# Fitting a nanobody to an acidic site on a YuzB family protein

Carboxylate groups are well solvated, and a protein that covers them must compensate for the water it displaces. The site considered here, on a YuzB family protein from Bacillaceae, poses this problem with many aspartates and glutamates interspersed with hydrophobic residues.

Target sequence: MGLFTKKKQTIKVEFCTNNFDRFYNDDALDELEEFIDKHSIKFREMDCLSFCDECECSPYALINHKFIDANTPEELLKKLKEQL

Starting nanobody: QVQLVESGGGLVQAGGSLRLSCAASGRSSRFRHMGWYRQAPGKQRELVAAITSRGITAYGDFVKGRFTISRGNAKNTVYLQMNSLSVEDTAVYYCAAADRLAPANELGNMGLYAYWGQGTQVTVSS

Residues are numbered sequentially along each chain, without an antibody numbering scheme. All structures and binding outcomes are computational estimates, and none has been measured.

Initially, binder Arg27, Arg30 and Arg32 in CDR1, Arg54 in CDR2 and Arg100 in CDR3 form salt bridges with the target, while Leu101 and Pro103 meet its hydrophobic residues. Every change is made in the binder, and each variant is compared with the template, the best design so far.

## Leu101 to Met

Leu101 in CDR3 rests against target Phe20, Glu33 and Phe43, with a backbone hydrogen bond to Glu45. If we introduce methionine, we see steady predicted binding. Met101 trades target Phe20 for Leu29 and keeps the other contacts, suggesting that either hydrophobic chain fits. The template retains leucine.

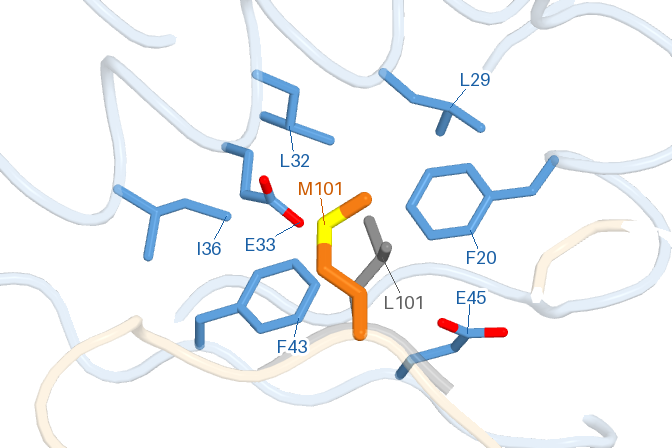
Leu101 to Met, with the old side chain gray, the new one orange, and target residues including Phe20, Leu29 and Phe43 blue. Each close-up shows one of several predicted models, with close polar atoms joined by dashes; only those that persist from model to model count as bonds in the text.

## Arg100 to Lys, Leu101 to Met and Leu107 to Arg

In CDR3, Arg100 contacts target Glu45 and pairs with Asp47, Leu101 lies against Phe20, Glu33 and Phe43, and Leu107 has no lasting contact. Substituting lysine, methionine and arginine, respectively, is a predicted gain for binding, and all three enter the template.

Lys100 keeps the bridge to target Asp47, Met101 reaches Leu29 and Leu32, and Arg107 bridges to Glu33 and Asp37, although CDR1 loses some salt bridges. The added charge plausibly helps, but its contribution is not isolated here.

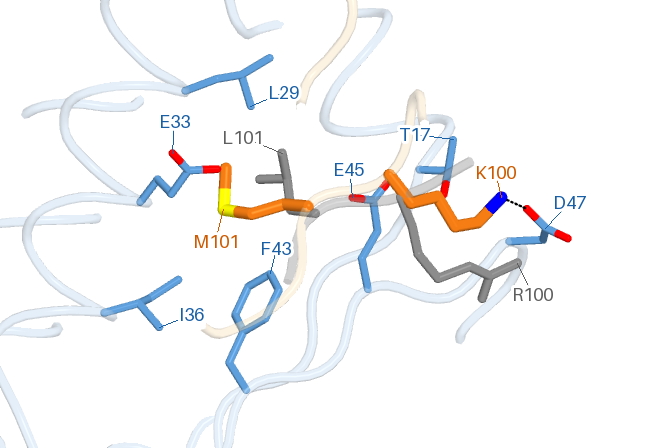
Leu101 to Met and Arg100 to Lys, near target Leu29, Phe43, Glu45 and Asp47.

## Ala104 to Met

Ala104 in CDR3 only grazes target Asp37. Applied to this binder, methionine is predicted to be neutral for binding. It lies against Asp37, but a nonpolar chain probably gains little from a carboxylate. Alanine stays.

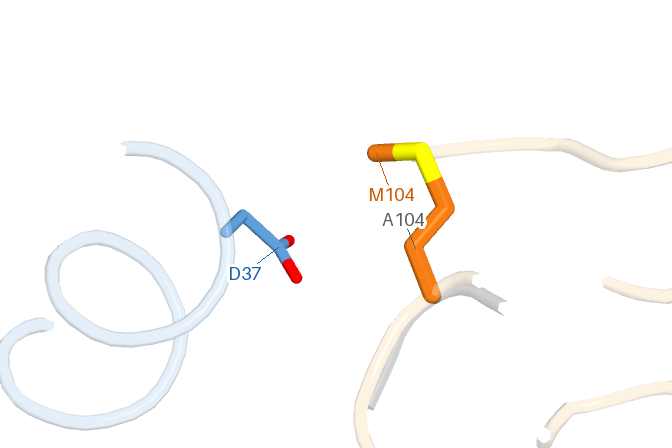
Ala104 to Met beside target Asp37.

## Lys100 to Arg and Met101 to Ile

Lys100 pairs with target Asp47, while Met101 contacts Leu29, Leu32, Glu33 and Phe43. Carrying arginine and isoleucine, the modelled complex appears less stable than with the template, so neither is kept. Arg100 pairs with target Glu45 instead, and Ile101 gains Phe20 but loses Leu29 and the backbone bond to Glu45. Branching near the backbone may shift the loop, though either change could be responsible.

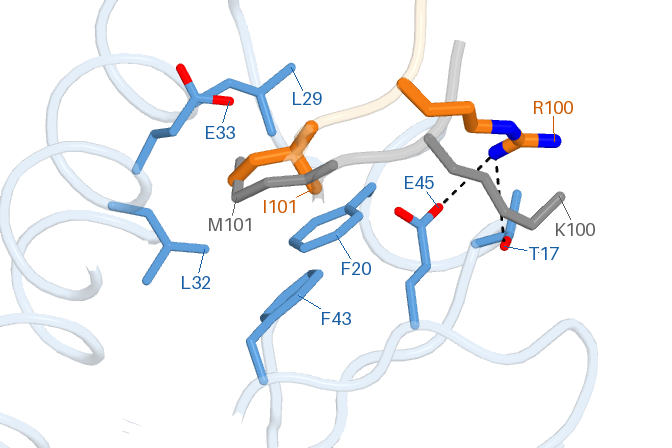
Met101 to Ile and Lys100 to Arg, near target Phe20, Leu29, Phe43 and Glu45.

## Arg107 to Lys

Arg107 lies against target Glu33 and bridges to both Glu33 and Asp37. If we introduce lysine, we see much looser predicted binding, and arginine stays. Lys107 pairs with Glu33 alone. Since the charge is unchanged, the likely difference is geometry: arginine's broad guanidinium group can span carboxylates a helical turn apart.

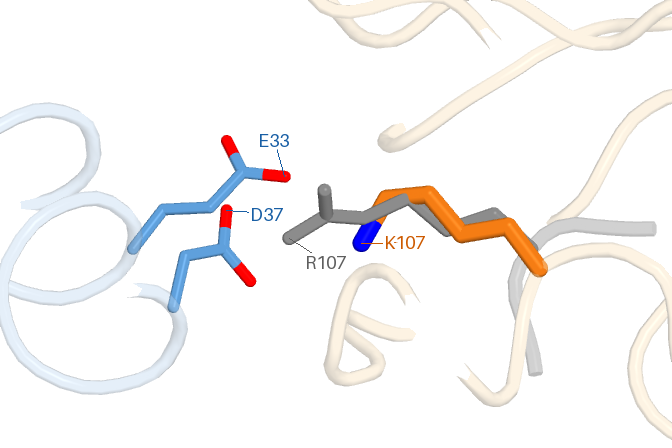
Arg107 to Lys beside target Glu33 and Asp37.

## Thr52 to Lys, Ser53 to Ala and Lys100 to His

In CDR2, Thr52 touches target Glu33 and Ser53 hydrogen-bonds to Asp30; in CDR3, Lys100 pairs with Asp47. Changing them to lysine, alanine and histidine is a large predicted loss for binding, and the template stands.

Lys52 bridges to target Glu33 and Asp37, but binder Arg107 loses Asp37. Ala53 gives up its hydrogen bond, and His100 leaves target Asp47 for contacts that include Thr17, Phe20 and Asp21. The new interactions apparently fail to repay those lost.

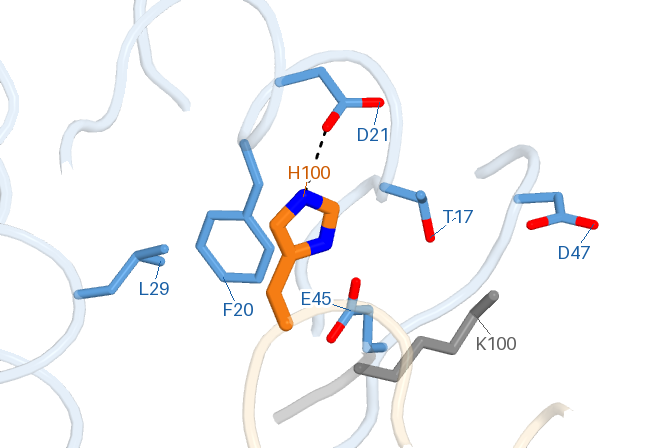
Lys100 to His among target Thr17, Phe20, Asp21, Glu45 and Asp47.

## Lys100 to His alone

Lys100 lies along target Glu45 as it reaches Asp47. On its own, histidine is predicted to be strongly detrimental to binding and is set aside. Shorter and mostly uncharged, it touches Glu45 but forms no bridge to Asp47, which suggests that this ion pair matters.

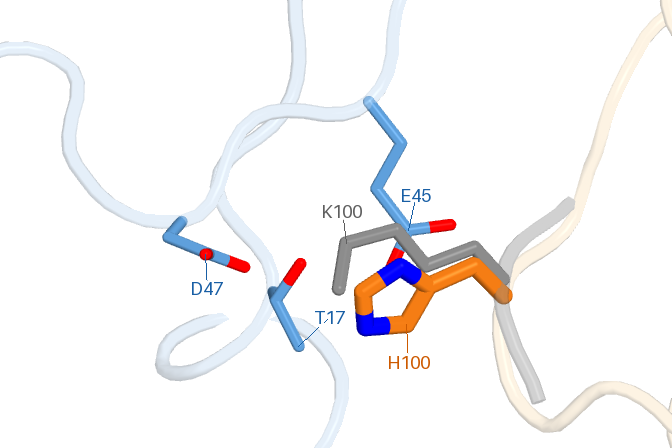
Lys100 to His near target Thr17, Glu45 and Asp47.

## Met101 to His

Met101 sits among target Leu29, Leu32 and Phe43. With histidine there, the computed complex appears far less stable, so methionine stays. No reliable binding arrangement emerges, leaving no contacts to interpret, although a polar ring plausibly suits this hydrophobic patch poorly.

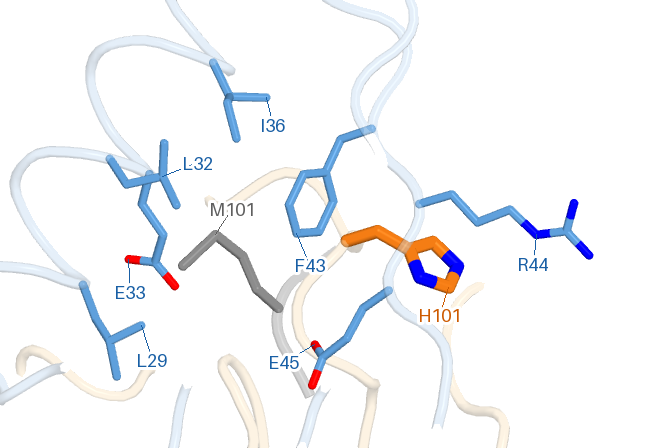
Met101 to His with target Leu29, Leu32, Ile36 and Phe43.

## Arg32 to Tyr, Arg54 to Tyr and Met101 to Val

Arg32 pairs with target Asp26 and Asp30, Arg54 pairs with Glu33 and Asp37, and Met101 covers the hydrophobic patch. If we introduce both tyrosines and the valine, we see much looser predicted binding. The nanobody cannot be placed with confidence, so lost charge and a shortened hydrophobic chain are only possible causes. None is kept.

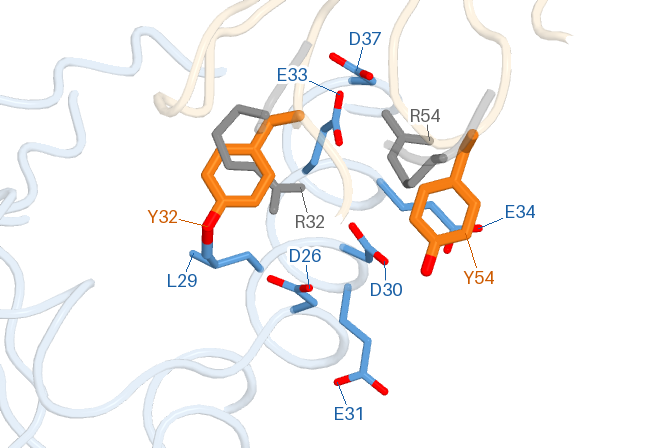
Arg54 to Tyr and Arg32 to Tyr, with target Asp26, Asp30, Glu33 and Asp37.

## Thr52 to Ser

Thr52 rests against target Glu33. Serine is a predicted gain for binding and joins the template. Ser52 hydrogen-bonds to Glu33, perhaps because removing the methyl group lets the hydroxyl turn toward the carboxylate. Binder Arg32 also moves from target Leu29 and Asp30 to Asp21 and Glu45, so the benefit may not be wholly local.

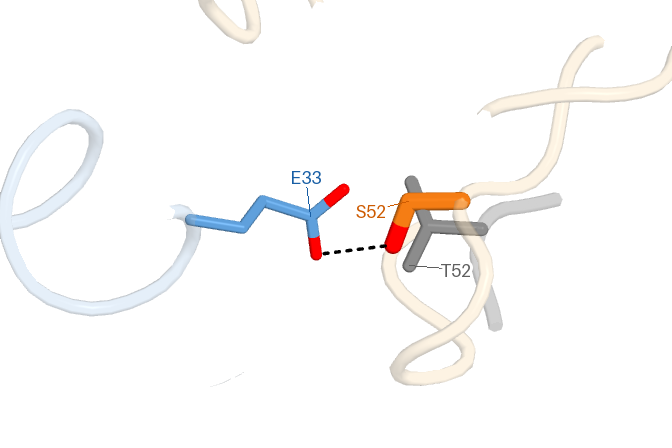
Thr52 to Ser beside target Glu33.

## Arg54 to Gln, Ala102 to Leu and Arg107 to Thr

Both arginines bridge to target Glu33 and Asp37, while Ala102 in CDR3 brushes Ile36 and Phe43. Together, Gln54, Leu102 and Thr107 are predicted to be detrimental to binding and are dropped. Gln54 hydrogen-bonds to target Asp30 and touches Glu33, Leu102 makes only glancing contact, and Thr107 disengages. The missing salt bridges probably explain the loss.

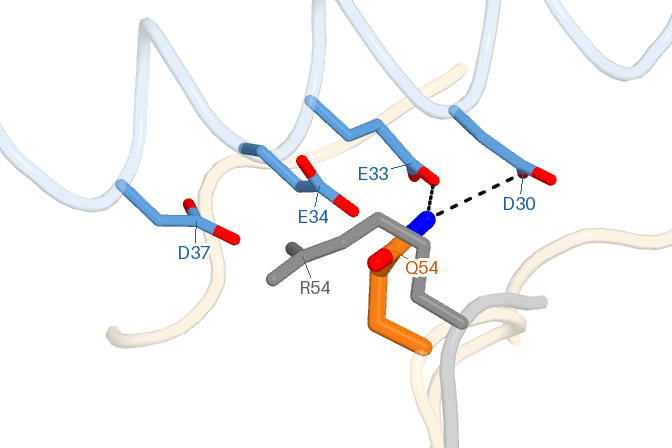
Arg54 to Gln near target Asp30, Glu33, Glu34 and Asp37.

## Lys100 to Tyr and Ala102 to Trp

Lys100 runs past target Glu45 and Met46 to Asp47, and Ala102 skims Ile36 and Phe43. Carrying tyrosine and tryptophan, the modelled complex appears far less stable, and the template stands. Tyr100 offers Asp47 a hydrogen bond in place of a salt bridge, while Trp102 hardly engages the target. Aromatic bulk seems a poor substitute for charge.

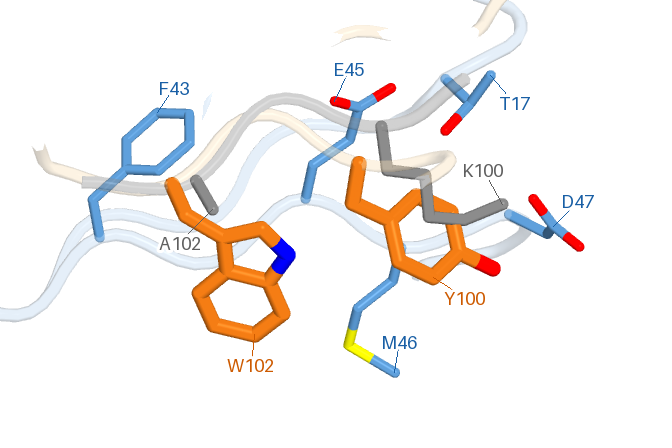
Lys100 to Tyr and Ala102 to Trp, near target Phe43, Glu45 and Asp47.

## Ser53 to Ala, Lys100 to Arg and Met101 to Leu

Ser53 hydrogen-bonds to target Asp30, Lys100 pairs with Asp47, and Met101 spans Leu29, Leu32, Ile36 and Phe43. If we introduce alanine, arginine and leucine, we see much looser predicted binding, so none is kept.

Ala53 loses the hydrogen bond, Arg100 retains the salt bridge, and Leu101 exchanges target Leu29 and Ile36 for Phe20. Because leucine and methionine were comparable earlier, the lost hydroxyl is a reasonable suspect, though CDR1 contacts also rearrange.

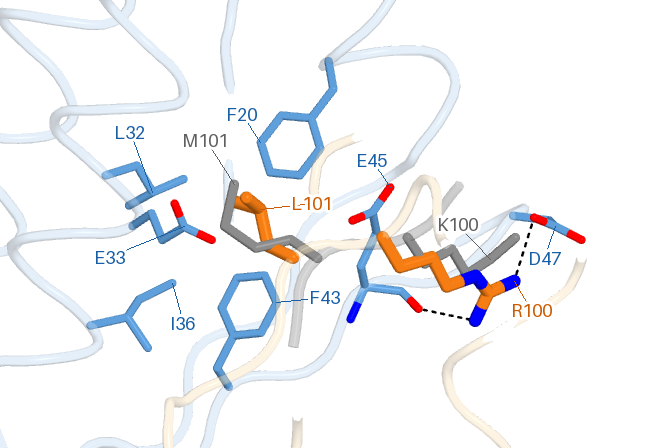
Met101 to Leu and Lys100 to Arg, near target Phe20, Ile36, Phe43 and Asp47.

## Phe31 to Ile and Ser53 to His

Phe31 in CDR1 has no persistent target contact, and Ser53 bonds to target Asp30. Isoleucine with histidine is a predicted gain for binding, and both enter the template.

His53 preserves that bond, lies against target Asp26 and Leu29, and adds a backbone hydrogen bond to Glu33. Its ring seems to extend the interface while remaining polar. Ile31 stays out of contact, but an indirect contribution cannot be excluded.

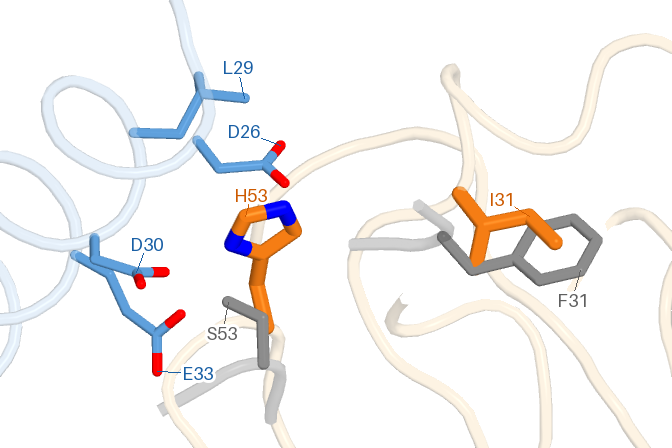
Ser53 to His and Phe31 to Ile, with target Asp26, Leu29, Asp30 and Glu33.

## Arg54 to Lys and Arg107 to Tyr

Both arginines pair with target Glu33 and Asp37, and Arg54 also lies along Asp30 and Glu34. Applied together, Lys54 and Tyr107 are predicted to be strongly detrimental to binding and are discarded. Lys54 merely touches Asp30, and Tyr107 hydrogen-bonds to Glu33. Neither forms a salt bridge, the likely source of the loss.

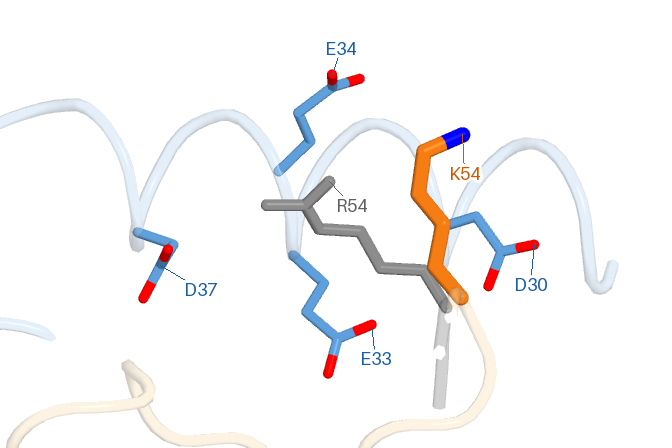
Arg54 to Lys near target Asp30, Glu33, Glu34 and Asp37.

## Ser52 to Ile

Ser52 hydrogen-bonds to target Glu33. Carrying isoleucine, the computed complex appears far less stable, and serine stays. Ile52 scarcely meets Glu33, and binder His53 and Arg54 each lose a backbone hydrogen bond. A bulky nonpolar group probably both removes a polar partner and unseats CDR2.

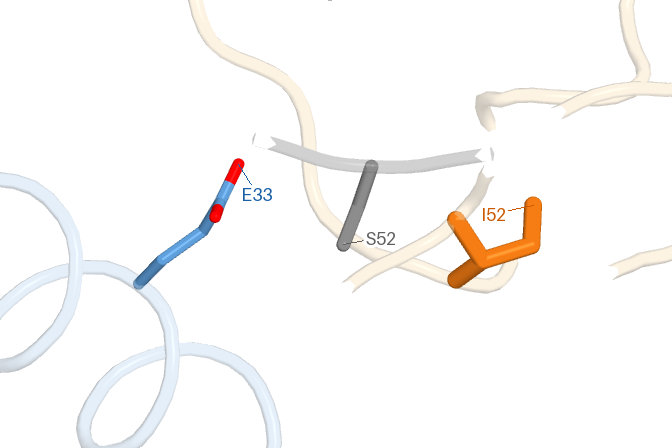
Ser52 to Ile beside target Glu33.

## Ser52 to Glu

The Ser52 hydroxyl again starts out bonded to target Glu33. If we introduce glutamate, we see much looser predicted binding, and the template is unchanged. Glu52 brings negative charge close to target Glu33 and Asp37, making repulsion the likely cause.

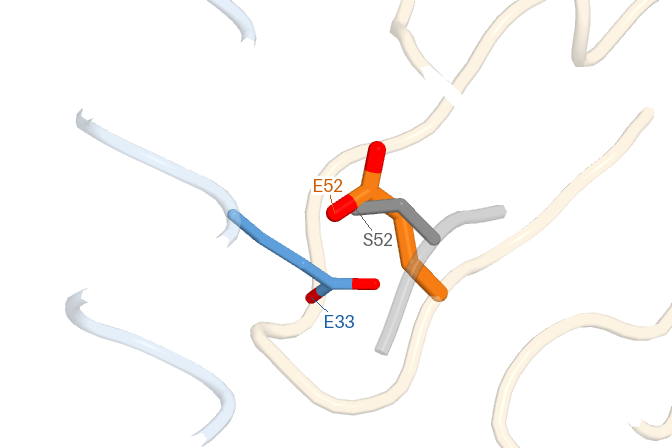
Ser52 to Glu beside target Glu33.

## Ala104 to Arg

Ala104 now makes a backbone hydrogen bond to target Asp37. Arginine is predicted to be binding-neutral, so alanine remains. Arg104 keeps that bond without adding a salt bridge. As with methionine, the side chain here seems to matter little.

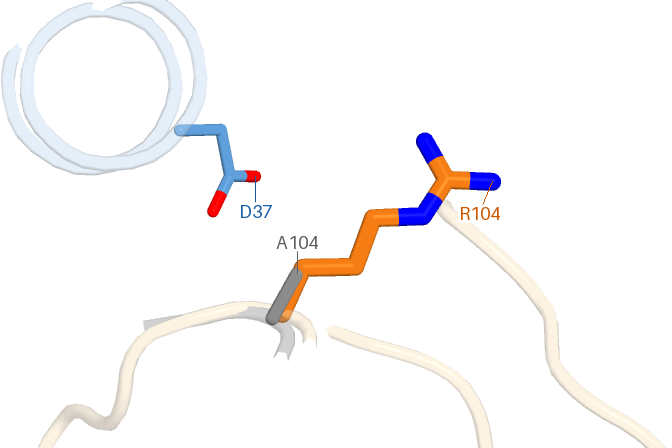
Ala104 to Arg beside target Asp37.

## What the target asks of a binder

The best design carries Phe31 to Ile, Thr52 to Ser, Ser53 to His, Arg100 to Lys, Leu101 to Met and Leu107 to Arg. It is predicted to bind far better than the starting nanobody, with a confidently modelled interface.

Final sequence: QVQLVESGGGLVQAGGSLRLSCAASGRSSRIRHMGWYRQAPGKQRELVAAISHRGITAYGDFVKGRFTISRGNAKNTVYLQMNSLSVEDTAVYYCAAADKMAPANERGNMGLYAYWGQGTQVTVSS

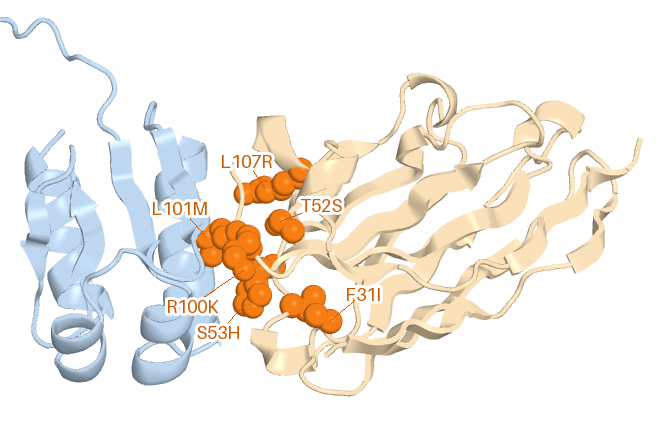
The final complex, with the target pale blue, the binder pale orange, and side chains that differ from the start as orange spheres.

The predictions favor positive charge placed where it can pair: binder Arg54 and Arg107 at target Glu33 and Asp37, and Lys100 at Asp47, supported by CDR1 arginines at Asp21 and Glu45. They favor a flexible hydrophobic chain such as methionine at binder position 101, covering target Leu29, Leu32, Ile36 and Phe43 while keeping the backbone bond to Glu45. In CDR2, they favor a small hydroxyl-bearing residue at 52 and a hydrogen-bonding partner for target Asp30 at 53, with histidine, tested only alongside Ile31, faring best.

They argue against bulk or negative charge at binder position 52, aromatic rings at 100, histidine at 101, and replacing the arginines at 54 and 107, where even lysine at 107 is costly. Enlarging position 104 brings no predicted benefit, even when it adds positive charge.